# Reshaping a nanobody against a DUF1878 protein

The surface we are looking at is largely one face of a helix, with aromatic and aliphatic side chains at one end, polar and acidic ones at the other, and a loop alongside. It belongs to a DUF1878 domain-containing protein from Bacillaceae, and a nanobody covers it with its three CDR loops and part of its framework. Every structure and outcome here is a model's prediction, plausible but untested by experiment.

Target: MENKGYDTEMLAFHVRLLSQMSRADHYPFMKMILEKGLKEEEYQEVLFLLHTLHNKYEDQKEEGLLDYTSLLIHFAGMLNMKLHPDDTIEALRKEGMYVELMEEFKQIIIKDRYVETRFPVKAR

Starting nanobody: DVQLVESGGGLVQPGGSLRLSCAASESIAGINFLAWYRQGPGEQRELVAVINNFDVTAYADSVKGRFTISRDNAKNMVYLLMSNLRPEDTAVYYCNRDSSGPWGQGTQVTVSS

Computed backbone of the complex, before any changes:
Amino acid sequence: MENKGYDTEMLAFHVRLLSQMSRADHYPFMKMILEKGLKEEEYQEVLFLLHTLHNKYEDQKEEGLLDYTSLLIHFAGMLNMKLHPDDTIEALRKEGMYVELMEEFKQIIIKDRYVETRFPVKAR
Amino acid sequence: DVQLVESGGGLVQPGGSLRLSCAASESIAGINFLAWYRQGPGEQRELVAVINNFDVTAYADSVKGRFTISRDNAKNMVYLLMSNLRPEDTAVYYCNRDSSGPWGQGTQVTVSS
């Protein structure tokens, strides 16, 4: 008589089915959370980080600041290790979460890569 | 724009509980994030709790395990249930989406013996 409830393999299969049945293309960040296997607590920590940074961005913007590199450094340094900062920024932008801040982050990253390709790093 | 009106504050003893309410002027069902903030005397406003459109919640370390944010989309309400209150929780509490929008009057919570 079966009485164990769900095992991890059955849960993984059911999650894959639900992911395919959902509008996962409209929720690329949520899809990333699923695919990278974040625990609920880890997702909660990411949510709090993002909202904290968003509020700091809005405050700094109101104060007239134009350079948000410190927020990007904070984001990349505190972001859960399972998530890559560049991929996370793009997923959040596409999902419509914190879009203005994520656009600022993207522009900083683009500028940083442009500088590196135009001004080769000297040996240190 | 969506107006959010806070209520439910008051004077309470340490260890006590309060439930704050936040009434929205429009539907909140399409709002990705709603949050509670607080501002103590001489301090900057800080994020206390946030809830997203999947009802996932997150909390500042100082309130984890004691505060619970929730939302009721049918009633256009956001709540903050505060338990085991401490004097350092004394502040004006605000409900908002983020810090870019207009702030309401807030609701004063005072925790003192």
């Amino acid at each position: 008589m079966e009485n164990k409830g769900y095992d991890t393999e059955m849960l993984a299969f059911h999650v894959r089915l639900l992911s395919q049945m959902s509008r996962a293309d409209h929720y690329p960040f949520m899809k990333m959370i699923l695919e990278k296997g974040l625990k609920e607590e880890e997702y909660q920590e990411v949510l709090f980080l993002l909202h904290t940074l968003h509020n700091k961005y809005e405050d700094q913007k109101e104060e007239g600041l134009l350079d948000y590199t410190s927020l990007l450094i904070h984001f990349a340094g505190m972001l859960n290790m399972k998530l890559h900062p560049d991929d996370t920024i793009e997923a959040l932008r596409k999902e419509g979460m914190y879009v203005e801040l994520m656009e600022e982050f993207k522009q900083i990253i683009i500028k940083d890569r442009y500088v590196e390709t135009r001004f080769p790093v000297k040996a240190r | 724009d969506v107006q959010l009106v806070e209520s439910g504050g008051g004077l309470v003893q340490p260890g006590g509980s309060l439930r704050l309410s936040c009434a929205a002027s429009e539907s909140i069902a399409g709002i990705n994030f709603l949050a509670w903030y607080r501002q103590g005397p001489g301090e900057q406003r800080e994020l206390v709790a946030v809830i997203n459109n999947f009802d996932v919640t997150a909390y500042a370390d100082s309130v984890k395990g004691r505060f619970t944010i929730s939302r009721d989309n049918a009633k256009n309400m956001v709540y903050l249930l505060m338990s085991n209150l401490r004097p350092e929780d004394t502040a004006v509490y605000y409900c908002n989406r983020d810090s870019s929008g207009p702030w309401g009057q807030g609701t004063q919570v005072t925790v003192s013996s």

Numbering runs sequentially along each chain, without an antibody scheme. Mutations are always in the nanobody, and target residues are marked as such.

## F33I

We begin in CDR1, where F33 lies against target L47, H51, M97 and Y98. With isoleucine here, the variant scores above the start and becomes the current lead. I33 keeps only the contact with target H51, and nanobody A58 loses touch with target L47. Lost contacts do not explain a gain, though the ring may have been too bulky.

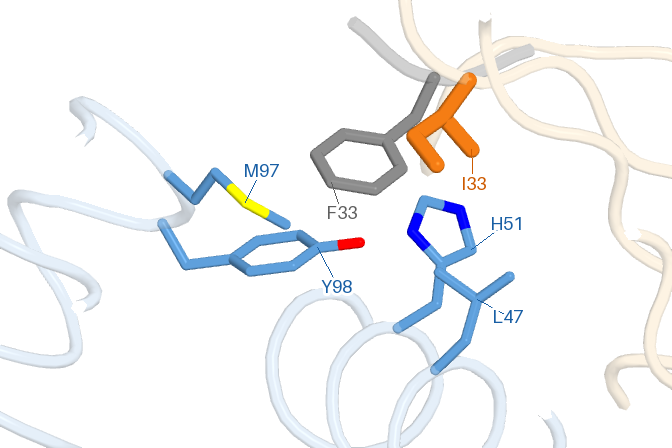
F33I beside target L47, H51, M97 and Y98, with the old side chain in gray, the new one in orange and target residues in blue. These views use one predicted model apiece and draw its polar contacts as dashes; the text goes by what most predictions agree on, which may be fewer bonds.

## S99Y

S99, in CDR3, nestles against target N55 and hydrogen-bonds to both N55 and D59. Tyrosine is predicted to be strongly deleterious. The model cannot place the nanobody reliably, perhaps because a large ring will not fit the serine's polar niche.

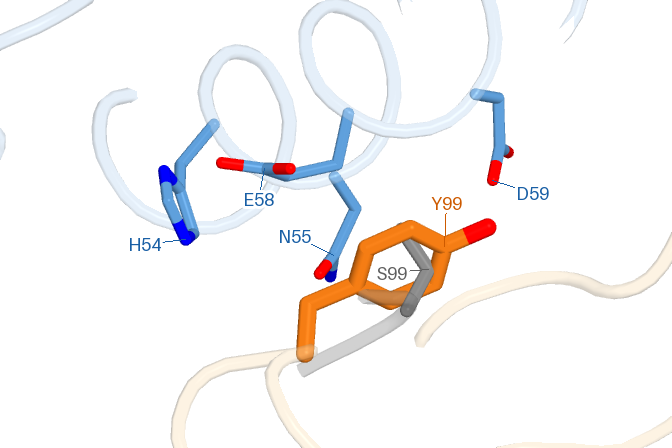
S99Y laid onto the earlier pose, near target H54, N55, E58 and D59.

## I33V, V56R, T57I and A58T

I33 touches target H51. In CDR2, V56 meets target Y43, the T57 backbone bonds to target Q44, and A58 rests against target Q44 and F48. Changed together, they score far below the current lead, with no dependable binding geometry. Arginine may suit the aromatic patch poorly, but no single mutation can be blamed.

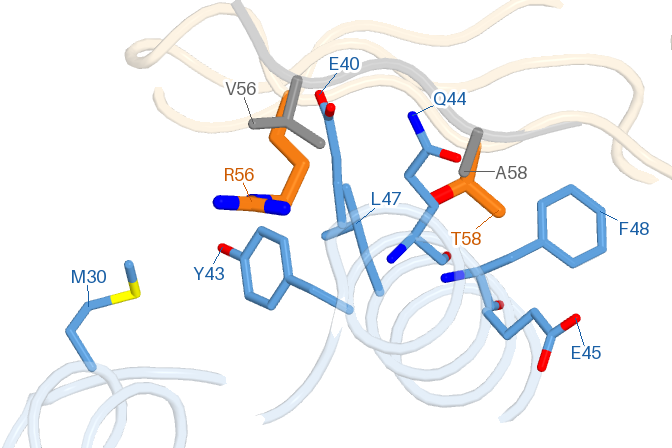
V56R and A58T laid onto the earlier pose, near target Y43, Q44, L47 and F48.

## S99E

Now glutamate replaces the serine that bonds to target N55 and D59. This variant falls far below the current lead, and its placement is uncertain. In the existing arrangement, a carboxylate would probably sit uncomfortably close to target E58 and D59.

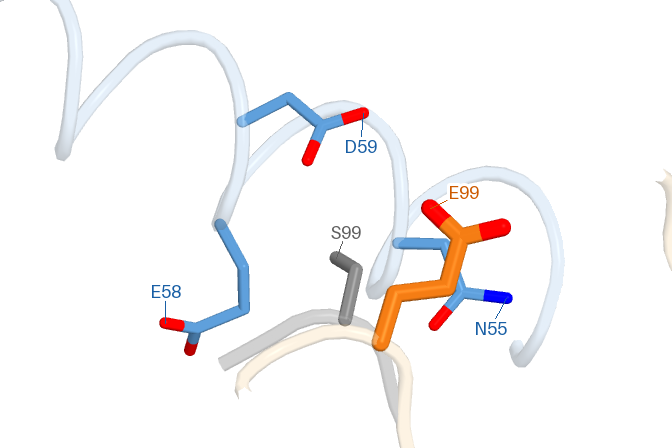
S99E with target N55, E58 and D59.

## I33W, V56L, D98M and S99D

These mutations span all three loops: I33 by target H51, V56 by target Y43, D98 bonded to target H54, and S99 bonded to target N55 and D59. The set is predicted to be highly deleterious, and no trustworthy complex emerges. Added bulk at 33 and disrupted CDR3 hydrogen bonds are both plausible causes.

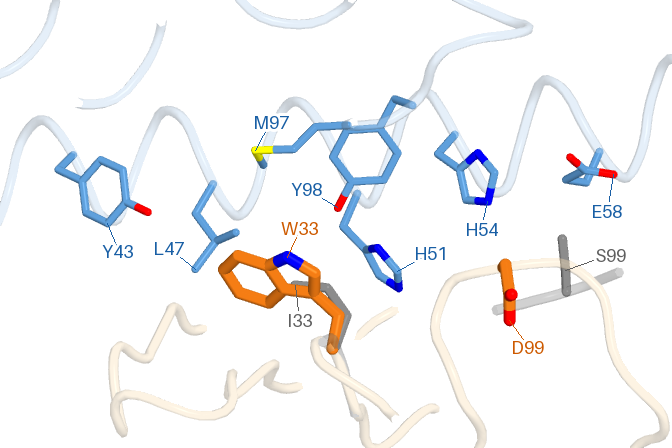
I33W and S99D laid onto the earlier pose, near target L47, H51, H54, E58 and Y98.

## F54R, Y59H, D98N and S99M

In CDR2, F54 only grazes target Y43, and Y59 grazes target F48. D98 and S99 tie CDR3 to target H54, N55 and D59. The variant scores far below the current lead, with its docking unresolved. Methionine cannot reproduce serine's hydroxyl bonds, which may be part of the trouble.

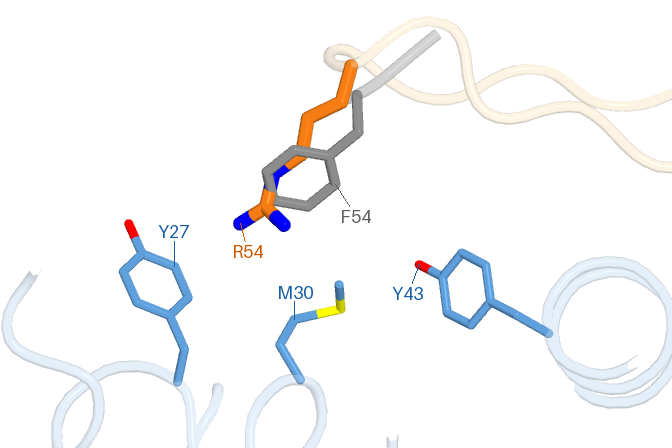
F54R laid onto the earlier pose, near target Y27, M30 and Y43.

## S99T

Threonine keeps the hydroxyl of S99, the partner of target N55 and D59, and adds a methyl group. The prediction is deleterious. T99 makes no lasting contact, and its neighbors let go too: the R97 backbone from target H51, and D98 from its bond to target H54. In this pose, even a small branch seems to unsettle the loop.

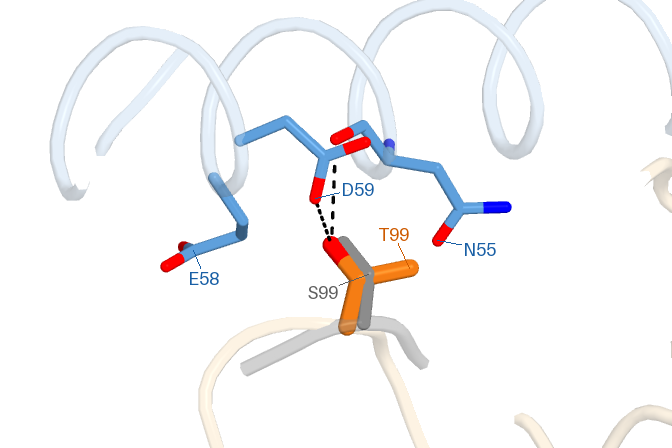
S99T with target N55, E58 and D59.

## S100V

One step along CDR3, S100 leans on target E58. Valine scores far below the current lead, and the model finds no convincing fit. A branched, nonpolar side chain is probably a poor neighbor for that carboxylate.

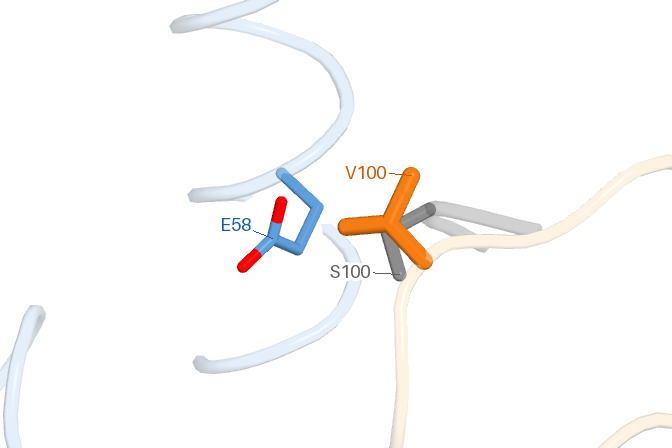
S100V laid onto the earlier pose, beside target E58.

## I33F, N52D, T57S and D98N

Here I33 touches target H51, while N52 in CDR2 bonds to target Y43 and touches target L47. The T57 backbone bonds to target Q44, and D98 to target H54. The combination scores below the current lead.

F33 recovers its original contacts, and D52 and S57 preserve those of their predecessors. N98, however, only brushes target H54, and the bonds from R97 to target H51 and S99 to target D59 disappear. A looser CDR3 or the returning ring could account for the drop.

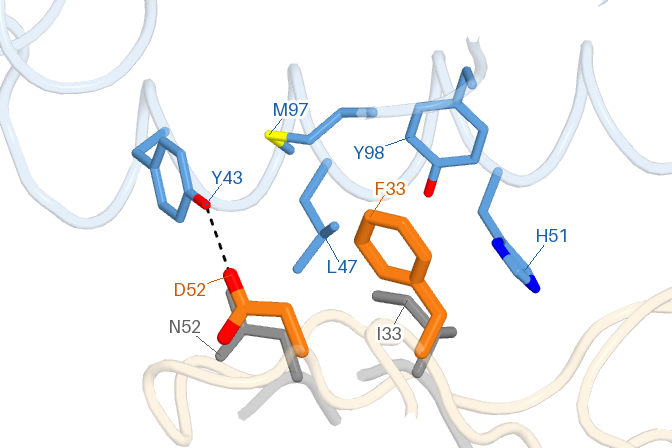
I33F and N52D with target Y43, L47, H51, M97 and Y98.

## S100G

Glycine removes the side chain that rests on target E58. It is predicted to be severely deleterious. G100 merely skims target H54, and D98 trades its bond to that histidine for one through its backbone. Framework Y37 loses its bond to target N55, and R97 its bond to target H51. The serine may help hold the loop in shape.

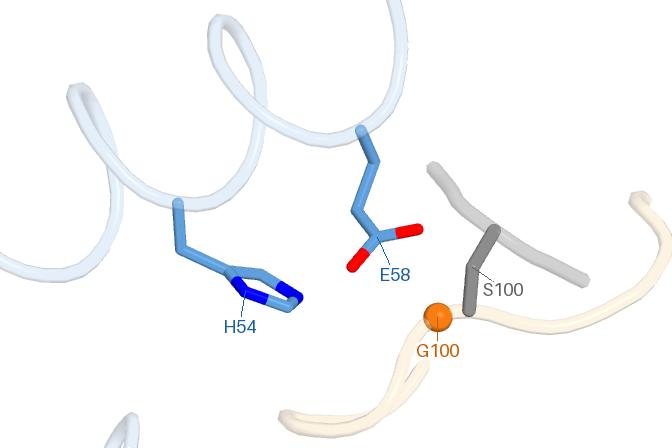
S100G with target H54 and E58.

## N32K, N52D, Y59V and S99E

N32, in CDR1, has no consistent partner. N52 contacts target Y43 and L47, Y59 grazes target F48, and S99 bonds to target N55 and D59. This variant scores above the current lead and takes its place, carrying all four mutations forward.

The nanobody settles differently. K32 reaches target M97, I33 moves from target H51 to M97 and Y98, and A35 now meets target H51. Y37 gives up its bonds to target H51 and N55, while D52 and V59 keep the old contacts. E99 lies lightly against target H54 and G96.

Remember that glutamate alone scored far below the same lead. The new seating probably takes it away from target D59, though we cannot tell which mutations drive the move.

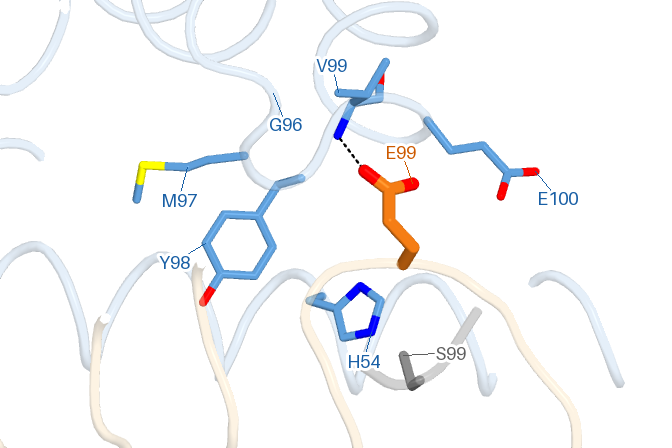
S99E with the old binder laid onto the new pose, near target H54, G96, M97, Y98, V99 and E100.

## I33A

I33 now sits against target M97 and Y98. Trimming it to alanine is predicted to be beneficial, and this variant becomes the current lead. A33 retains target Y98, while E99 gains contact with that tyrosine and hydrogen bonds to the backbone of target Y98 and E100. Less bulk in CDR1 apparently lets CDR3 close in on the target loop.

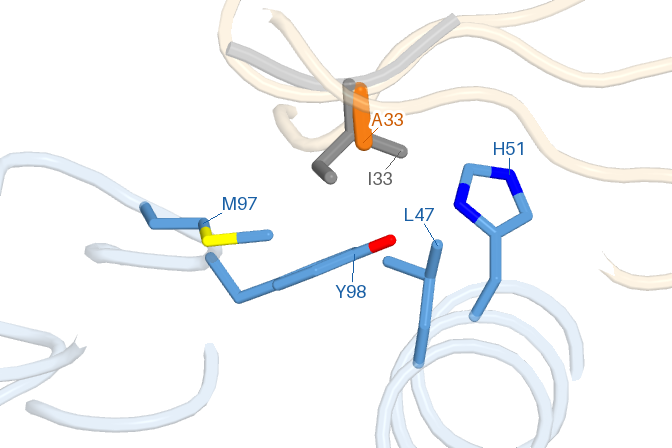
I33A with target L47, H51, M97 and Y98.

## D52K, F54S, D98R and S100A

In the current lead, D52 bonds to target Y43 and touches target L47, F54 covers target Y27 and M30, and D98 lies against target Y98. S100 bonds to target E58, K61 and E100. Replacing all four scores far below the lead and leaves no reliable arrangement. Two charge reversals arrive with the loss of a ring and a hydroxyl, so their effects cannot be separated.

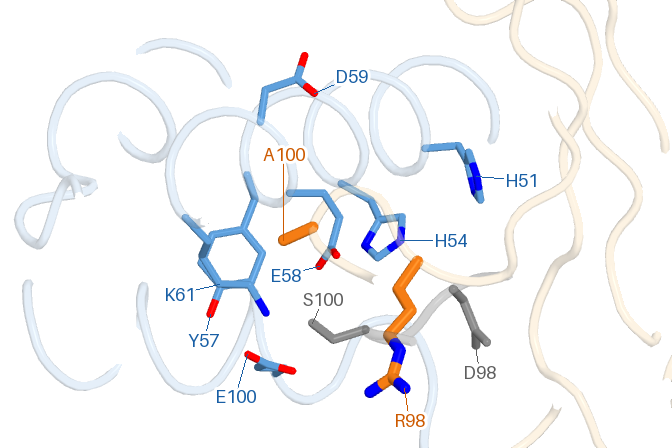
D98R and S100A laid onto the earlier pose, near target H54, Y57, E58, K61 and E100.

## D52M, V56Q, S100R and G101R

D52 and V56 both meet target Y43, S100 bonds to target E58, K61 and E100, and neighboring G101 has no regular contact. Together, these mutations are predicted to be strongly deleterious.

The nanobody moves. M52 touches target L47 and Y98 without the bond to Y43, Q56 stays by that tyrosine, and R101 finds no partner. R100 bonds to target N55 and forms salt bridges with target D59 and E62, but framework R45 loses its own bridges to those same acids, and K32 leaves target M97. The new arginine seems to displace existing interactions more than add to them.

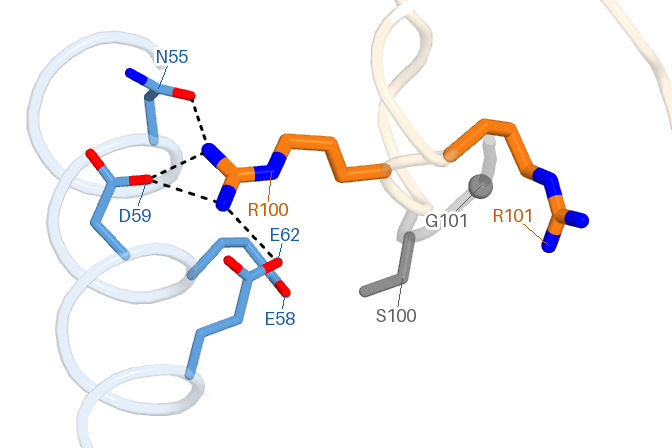
S100R and G101R with the old binder laid onto the new pose, near target N55, E58, D59 and E62.

## A35M

A35, at the end of CDR1, touches target H51. Methionine scores far below the current lead, and the model cannot settle on a complex. There is probably little room here beyond a methyl group.

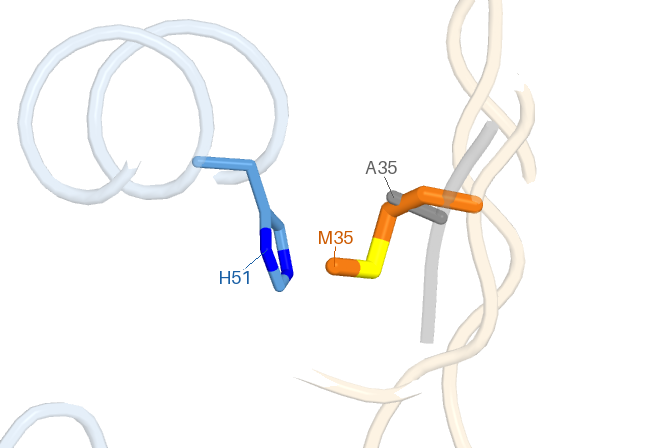
A35M beside target H51.

## A33G, N53I, V56I and A58V

A33 touches target Y98. In CDR2, N53 skims target Y27, V56 meets target Y43, and A58 meets target Q44 and F48. The predicted effect is deleterious.

G33 only brushes target H51, I53 stays peripheral, I56 adds target Q44, and V58 keeps the alanine's partners. K32 gains contacts with target Y27 and E95, but R45 loses its bridge to target E62 and N96, in CDR3, its bond to target H51. Extra packing may not repay those polar losses.

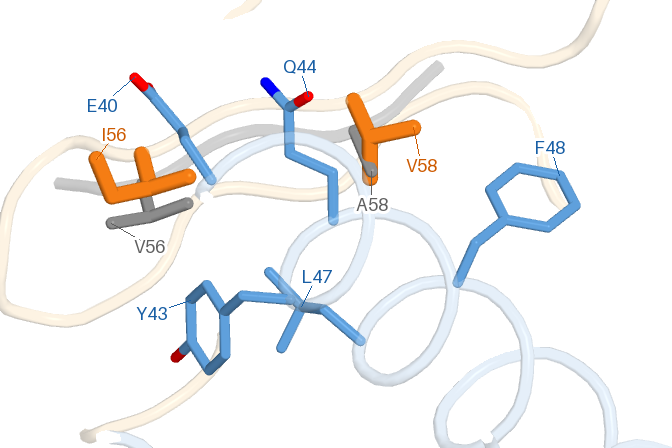
V56I and A58V with target Y43, Q44, L47 and F48.

## F54T

The F54 ring lies across target Y27 and M30. With threonine, the variant scores below the current lead. T54 holds neither residue. Farther off, Y37 engages target H51 and N55 as N96 loses its bonds to both, and R45 loses its bridge to target E62. The ring likely anchors this edge and helps orient the rest.

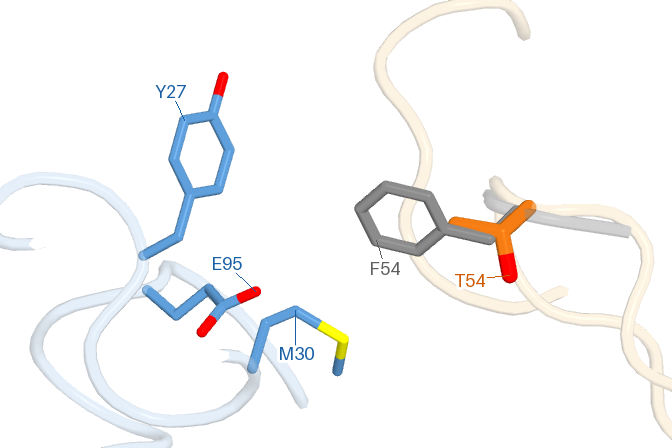
F54T with target Y27, M30 and E95.

## A33G, D52N, V59Y and S100G

A33 touches target Y98, D52 bonds to target Y43, V59 grazes target F48, and S100 bonds to target E58, K61 and E100. This variant scores far below the current lead and cannot be positioned with confidence. S100G was costly alone in the earlier pose, making it a suspect, though it is not isolated here.

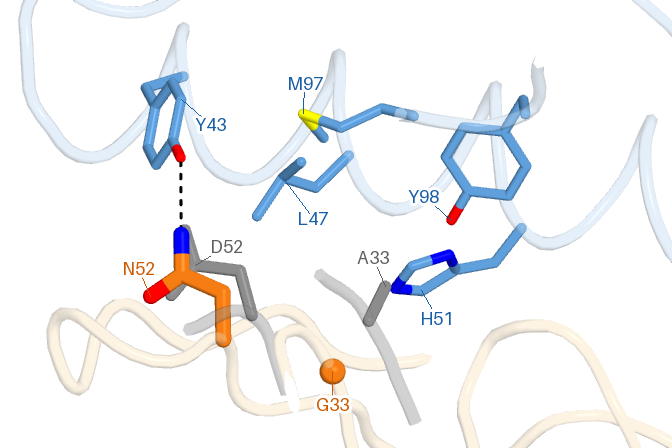
D52N and A33G laid onto the earlier pose, near target Y43, L47, H51, M97 and Y98.

## What this target asks of a binder

The best design is the I33A variant, which differs from the start by N32K, F33A, N52D, Y59V and S99E. It scores far above the start, with a confidently modelled interface.

Final nanobody: DVQLVESGGGLVQPGGSLRLSCAASESIAGIKALAWYRQGPGEQRELVAVIDNFDVTAVADSVKGRFTISRDNAKNMVYLLMSNLRPEDTAVYYCNRDESGPWGQGTQVTVSS

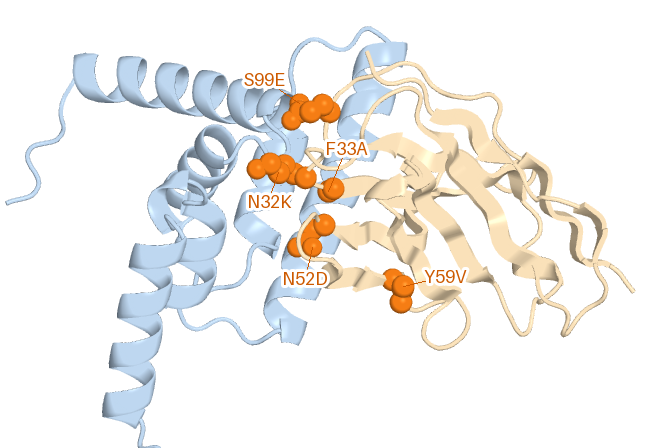
The whole final complex, with the target in pale blue, the binder in pale orange and side chains that differ from the start as orange spheres.

The predictions favor compact nonpolar side chains over the target's Y43, L47, F48 and H51, supplied by nanobody L47, V50, V56, A58 and A60. Around them, D52 bonds to target Y43, the T57 backbone to target Q44, and an aromatic ring at 54 covers target Y27 and M30. CDR1 does best with alanine at 33 and 35, while K32 reaches target M97 and the E95 backbone.

At the polar end, the favored design pairs R45 with target D59 and E62, N96 with target H51 and N55, and a small hydroxyl at 100 with target E58, K61 and E100. Glutamate at 99 suits the shifted pose, where it can bond to the backbone of target residues 98 to 100.

The predictions argue against bulk at 33 or 35, losing the ring at 54, replacing S100, and changing S99 alone in the original pose. They also warn against counting on new contacts that come at the expense of this polar network.